The starting design is a helical minibinder of 63 residues that rests its first and third helices against a hypersensitive response-inducing protein from Chaetomiaceae. All structures and binding effects described here come from computational prediction, not from laboratory measurement.

Target sequence: MKSFTSAVLLLAGLAAASPVQKQSPYEVTQFTASKTHNSGYCTFSFDVSTHGIAEPAHCTASADAGFSGATYLAMIYEGLGKCDNADVTWTFYQPSAVETAPPKDATLNVTINGVRGIYTIPGSDITASLNDPQNPFDNDVSYTGPKAFSITKFVKVEEQE

Starting binder sequence: GVPPELVRSLERAARAAAESGDRDRAREVIRRMVRLGVPEDKVKMAKFLFKMNFGEPPDLDAQ

Helix 3 supplies most of the interface. Binder Phe48 lies against target Met75, Ile76, Tyr77, Thr91 and Tyr93, a largely hydrophobic patch where a loop meets a strand. Binder Lys44, Met45, Leu49 and Met52 extend this packing, while binder Lys51 and Asn53 add polar contacts. From helix 1, binder Arg15 and Glu19 reach the target loop spanning Gln94 to Ser96. Each round mutates the working design, the best binder found up to that point.

## Round 1: p.Leu49Thr

Relative to the starting design, p.Leu49Thr makes the predicted interaction with the target far weaker. Binder Leu49, on helix 3, lies against target Met75 and Tyr93, and the variant cannot be placed reliably. Threonine is shorter, more polar and less favorable in a helix, so it may support this patch poorly in the present sequence.

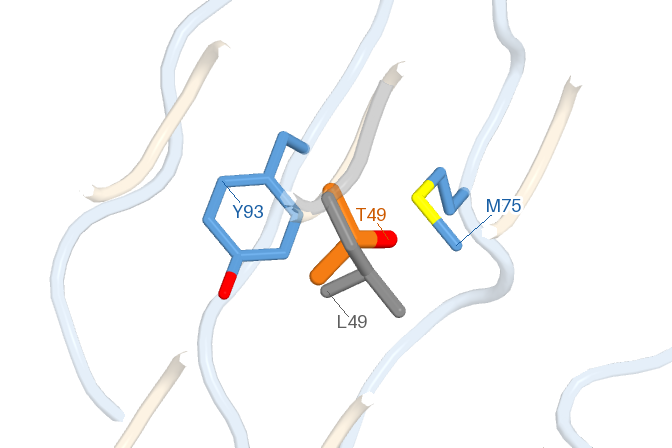
The p.Leu49Thr variant is laid onto the earlier pose, with the old side chain gray, the new one orange, and target Met75 and Tyr93 blue. Here and below, any dashes link polar atoms that lie close in one sampled model; the text goes by what most predictions agree on, which may be fewer bonds.

## Round 2: p.Arg15Lys and p.Phe48Gln

Together, p.Arg15Lys and p.Phe48Gln are expected to weaken binding greatly. Binder Arg15 rests on target Tyr72 and hydrogen-bonds to the backbone of target Gln94, while binder Phe48 covers the central patch. Lysine keeps the charge but lacks arginine's flat guanidinium group, and glutamine replaces an aromatic ring with a polar amide. No dependable complex emerges, and the loss cannot be assigned to either mutation.

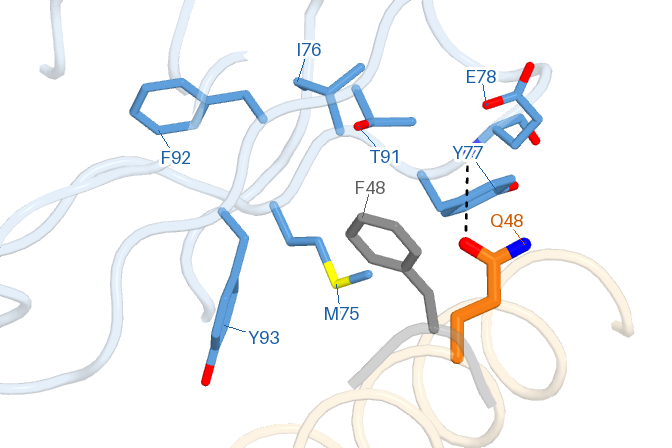
The p.Phe48Gln site is shown with target Met75 to Glu78 and Thr91 to Tyr93.

## Round 3: p.Met45Tyr

Put simply, p.Met45Tyr is predicted to make this binder hold the target much less tightly. Binder Met45, on helix 3, fits against target Met75 and Tyr77. A bulky, rigid ring may not settle where flexible methionine does, although the variant's placement is too uncertain to show a clash.

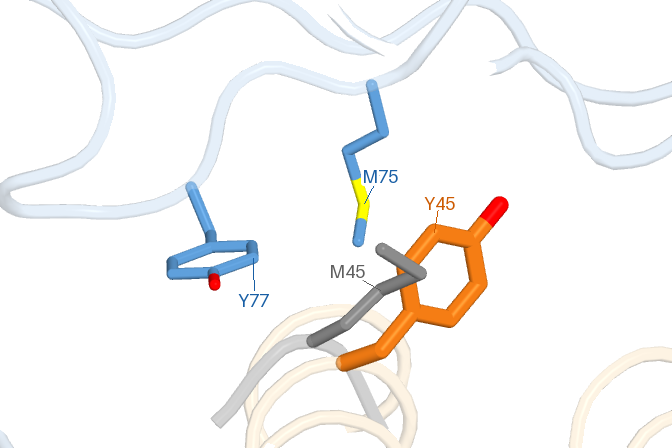
The p.Met45Tyr site appears beside target Met75 and Tyr77.

## Round 4: p.Phe48Tyr

The mutation p.Phe48Tyr makes computed binding far weaker. Tyrosine adds only a hydroxyl to the binder's central ring, yet the complex becomes poorly defined. The space between target Met75, Tyr77 and Tyr93 may offer that group neither room nor a hydrogen-bonding partner.

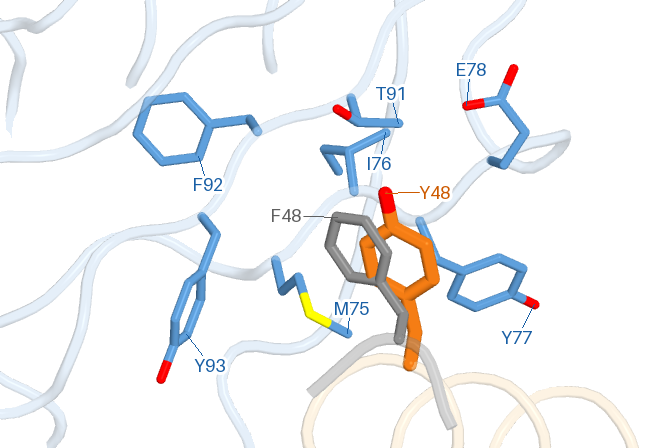
The p.Phe48Tyr site is shown among target residues including Met75, Tyr77 and Tyr93.

## Round 5: p.Phe48Ile

Compared with the working design, p.Phe48Ile makes the modelled interaction much weaker. Isoleucine keeps binder position 48 hydrophobic, but no convincing arrangement with the target results. Its smaller, branched side chain probably cannot span the target's loop and strand as a flat ring does.

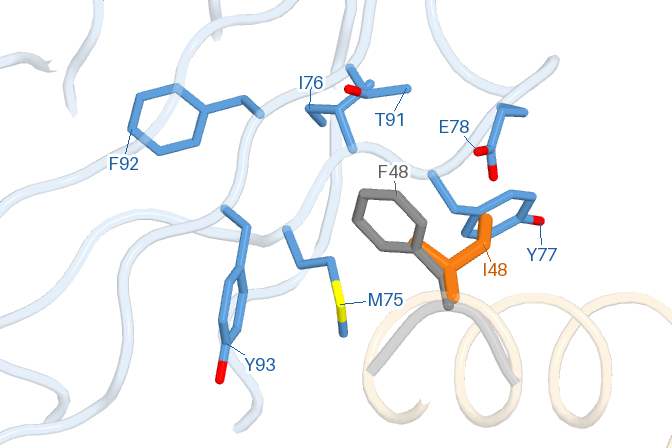
The p.Phe48Ile variant is overlaid on the earlier pose, near target Ile76, Tyr77 and Tyr93.

## Round 6: p.Phe48His

The mutation p.Phe48His is expected to weaken binding sharply. Histidine retains a flat ring at the center of the binder's interface, but a smaller and more polar one, and the contacts of phenylalanine give way to an uncertain placement. Ring shape alone appears insufficient, perhaps because burying histidine's nitrogens is costly.

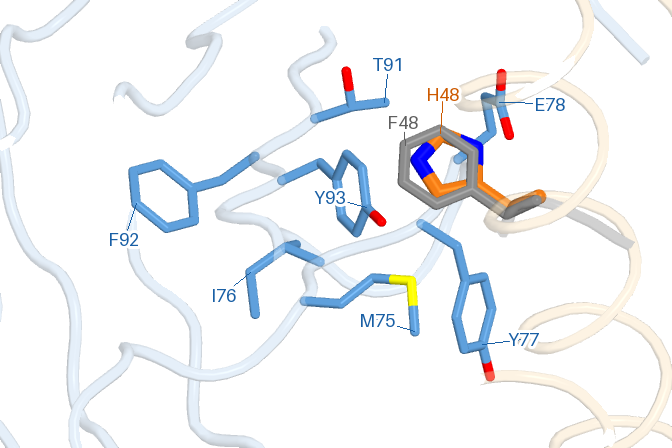
The p.Phe48His variant is superposed on the earlier pose, with target Met75, Tyr77 and Tyr93 nearby.

## Round 7: p.Ile30Val

In plain terms, p.Ile30Val is predicted to make the binder hold the target more tightly. Binder position 30 lies on helix 2, and neither residue touches the target steadily, so the contacts do not explain the gain. Trimming one carbon might adjust how the binder's helices fit together. Val30 enters the working design.

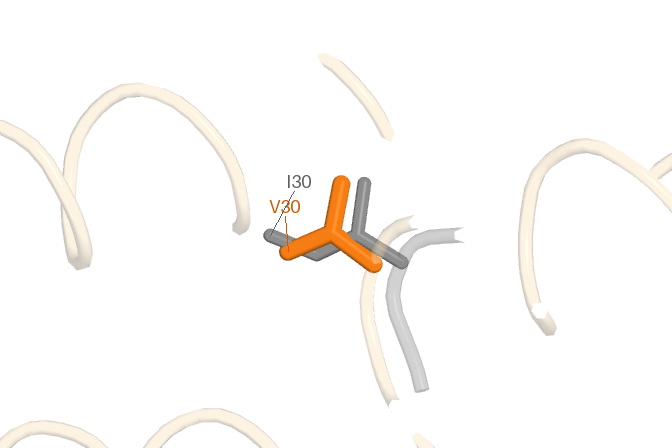
The p.Ile30Val site has no target residue close enough to be drawn.

## Round 8: p.Leu49Thr

With Val30 in the binder, p.Leu49Thr makes predicted binding far weaker. Leucine still meets target Met75 and Tyr93, and its replacement again leaves the binder without a trustworthy position. The change in helix 2 apparently does not compensate for the smaller nonpolar surface.

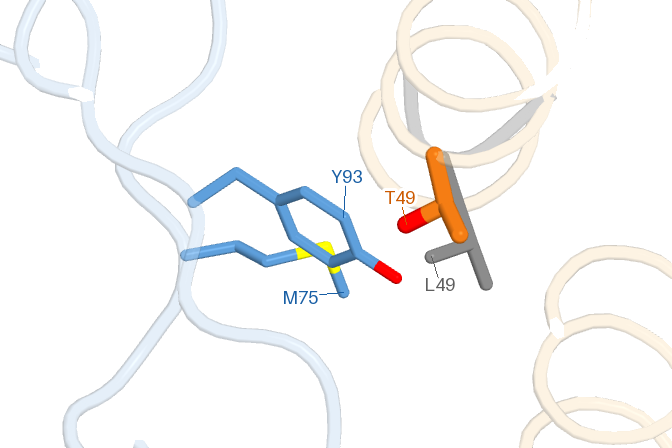
The p.Leu49Thr variant is laid onto the earlier pose beside target Met75 and Tyr93.

## Round 9: p.Lys51Met

Relative to the working design, p.Lys51Met makes the computed interaction much weaker. Binder Lys51, on helix 3, forms a salt bridge with target Glu78 but also lies near the like-charged target Arg116. Neutral methionine removes both attraction and repulsion, and the variant docks unreliably, suggesting that the salt bridge matters more.

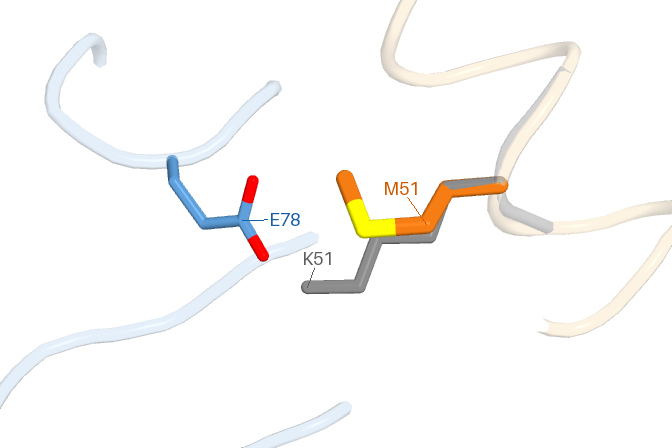
The p.Lys51Met variant is overlaid on the earlier pose next to target Glu78.

## Round 10: p.Asp41Glu and p.Asn53Trp

The pair p.Asp41Glu and p.Asn53Trp is expected to weaken binding greatly. On binder helix 3, Asp41 only grazes target Tyr77, whereas Asn53 hydrogen-bonds to target Tyr93. Glutamate lengthens the first side chain, and tryptophan could crowd the second site and break its bond. The resulting complex is ill defined, and the two effects cannot be separated.

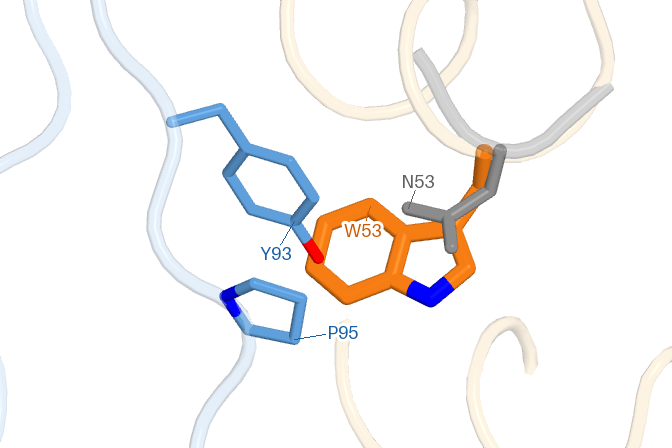
The p.Asn53Trp site is superposed on the earlier pose, with target Tyr93 and Pro95.

## Round 11: p.Leu49Lys

Put simply, p.Leu49Lys gives the binder a much looser predicted hold on the target. A charged amine replaces the nonpolar tip that meets target Met75 and Tyr93. Stripping water from that charge is probably unfavorable, though no reliable structure is available to confirm its burial.

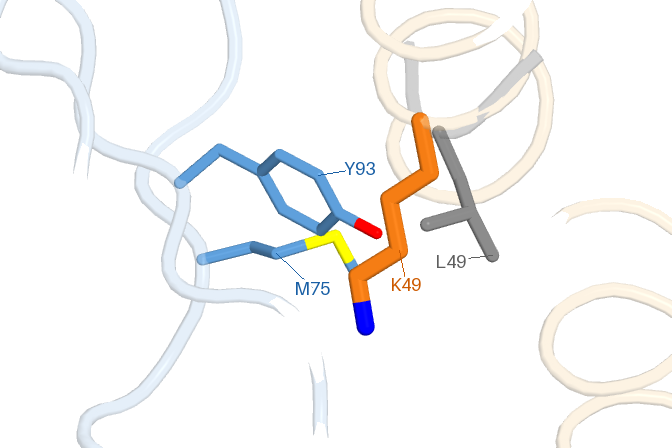
The p.Leu49Lys variant is laid onto the earlier pose by target Met75 and Tyr93.

## Round 12: p.Met45Glu

The mutation p.Met45Glu makes modelled binding stronger. Binder Glu45 keeps methionine's contact with target Tyr77 but loses that with target Met75, so packing alone does not explain the gain. Glutamate is flexible and slender, unlike the tyrosine of round 3, and may lay its carbon stem against the target ring while keeping its charge in water. Glu45 joins Val30 in the working design.

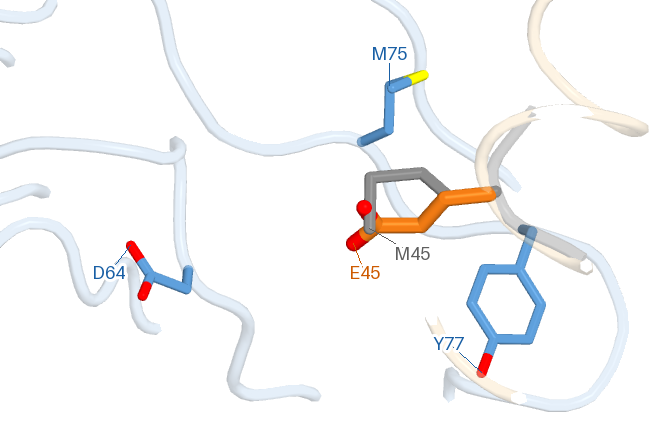
The p.Met45Glu site is shown with target Asp64, Met75 and Tyr77.

## Round 13: p.Leu49Thr

Relative to the working design, now carrying Val30 and Glu45, p.Leu49Thr makes the predicted interaction far weaker. Leucine's contacts with target Met75 and Tyr93 once more give way to an unresolved binding mode. With binder Glu45 no longer touching target Met75, shortening leucine may leave that residue too poorly covered.

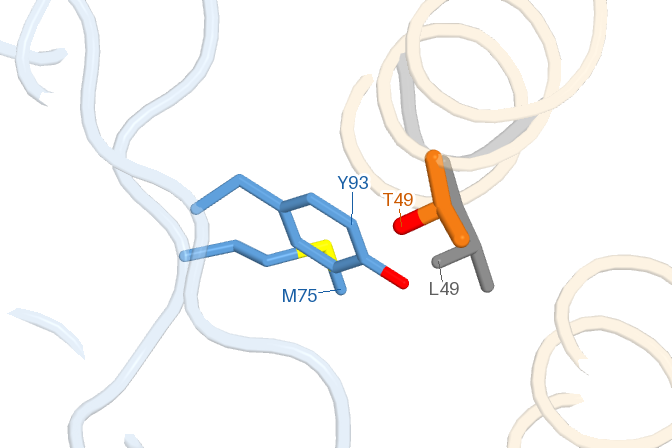
The p.Leu49Thr variant is overlaid on the earlier pose, facing target Met75 and Tyr93.

## Round 14: p.Glu19Leu and p.Leu49Arg

In combination, p.Glu19Leu and p.Leu49Arg are expected to weaken binding severely. Binder Glu19, on helix 1, hydrogen-bonds to target Tyr93 and Ser96 and leans on target Pro95. A leucine side chain cannot make those bonds, while arginine brings bulk and charge to the binder site facing target Met75 and Tyr93. Either change could account for the variant's doubtful placement.

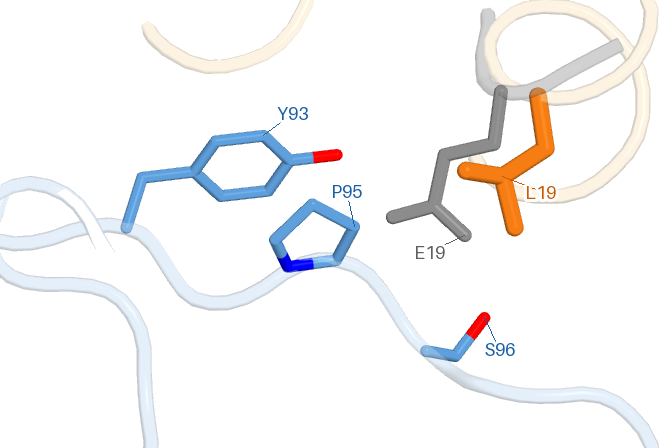
The p.Glu19Leu site is superposed on the earlier pose near target Tyr93, Pro95 and Ser96.

## Round 15: p.Phe48Asp

In short, p.Phe48Asp is predicted to make the binder adhere much less tightly. In the working design, Phe48 reaches target Glu78 and Phe92 as well as its original partners, whereas the variant finds no clear position. Aspartate probably leaves the patch unfilled and may also repel target Glu78.

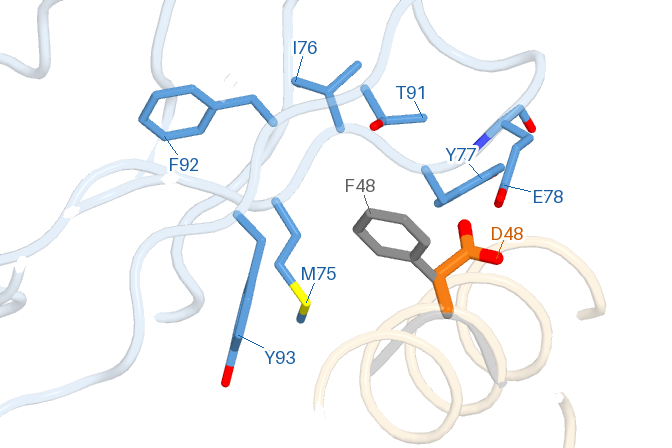
The p.Phe48Asp variant is laid onto the earlier pose, with target Met75 to Glu78 and Thr91 to Tyr93.

## Round 16: p.Arg8Tyr and p.Leu49Thr

Together, p.Arg8Tyr and p.Leu49Thr make computed binding stronger. On binder helix 1, Arg8 has no steady target contact, whereas Tyr8 brushes target Gly66 and Phe67. Binder Thr49 keeps the contact with target Tyr93 but gives up target Met75, which binder Glu45 now touches.

This variant differs from that of round 13 only by Tyr8, so the tyrosine appears to make Thr49 acceptable. Its ring may help seat helix 1, though such faint contact hardly explains the reversal. Tyr8 is never tested alongside Leu49, so whether threonine itself helps is unknown. Both mutations are carried forward.

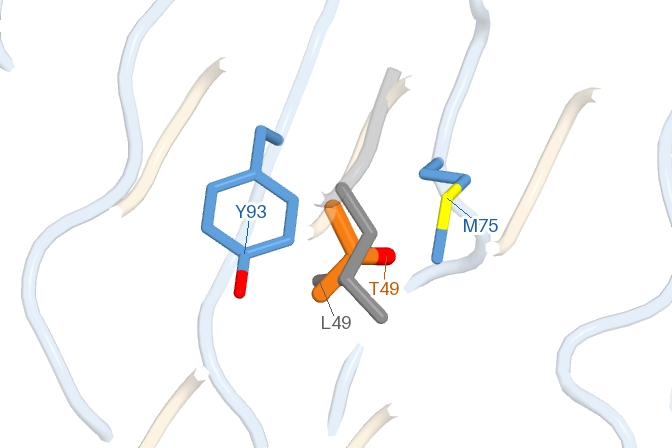
The p.Leu49Thr site is shown with target Met75 and Tyr93.

## Round 17: p.Glu19His and p.Phe48Ile

Compared with the working design, p.Glu19His and p.Phe48Ile make the modelled interaction far weaker. Histidine may not reproduce the hydrogen bonds from binder Glu19 to target Tyr93 and Ser96, and isoleucine removes the binder's central ring. No credible complex results. Since p.Phe48Ile is damaging by itself in round 5, this outcome says little about histidine.

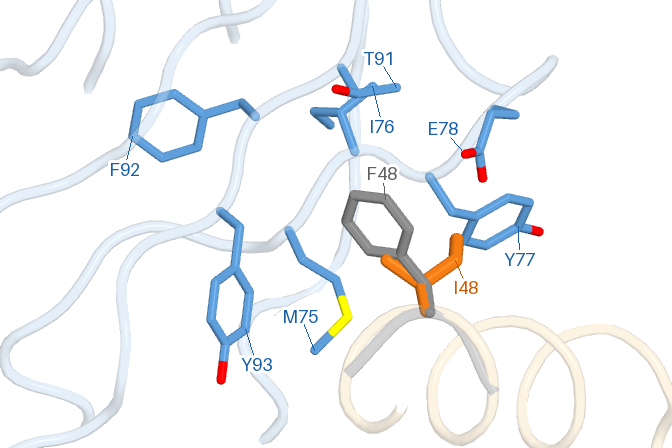
The p.Phe48Ile site is overlaid on the earlier pose, near target Met75, Tyr77 and Tyr93.

## The final design and the target's preferences

The best design is that of round 16, carrying p.Arg8Tyr, p.Ile30Val, p.Met45Glu and p.Leu49Thr. It is predicted to bind far better than the starting design, and its interface is modelled with confidence.

Final binder sequence: GVPPELVYSLERAARAAAESGDRDRAREVVRRMVRLGVPEDKVKEAKFTFKMNFGEPPDLDAQ

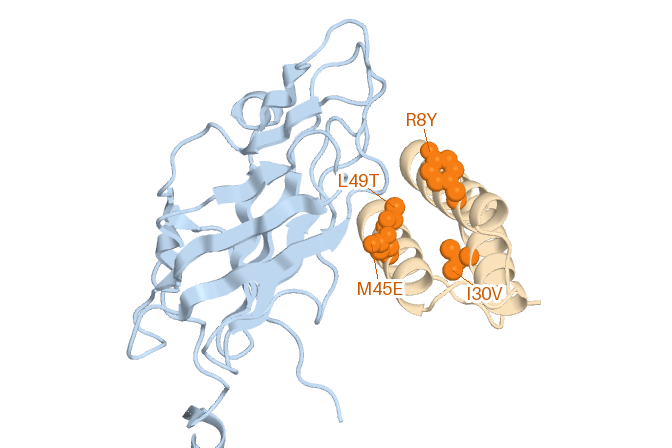
The whole final complex shows the target in pale blue, the binder in pale orange, and the side chains that differ from the start as orange spheres.

The predictions favor phenylalanine at binder position 48, set among target Met75, Ile76, Tyr77, Thr91 and Tyr93, and a positive charge at position 51 opposite target Glu78. At binder position 45, flexible glutamate is preferred to methionine. Binder position 49 suits an uncharged side chain against target Tyr93: leucine, or threonine when the binder also has Tyr8. Away from the interface, valine is favored over isoleucine at binder position 30.

The best model also retains hydrogen bonds from binder Arg15, Glu19 and Asn53, although these residues are mutated only in pairs with others and their individual worth is uncertain. Binder Lys44, against target Tyr77, and binder Met52, against target Tyr93 and Thr107, remain untested.

The predictions disfavor every replacement tried for binder Phe48, even tyrosine, along with a bulky ring at position 45, a positive charge at position 49 and loss of the charge at position 51. They also caution against judging a mutation apart from its background, since binder Thr49 is disfavored in every sequence tested except the one containing Tyr8.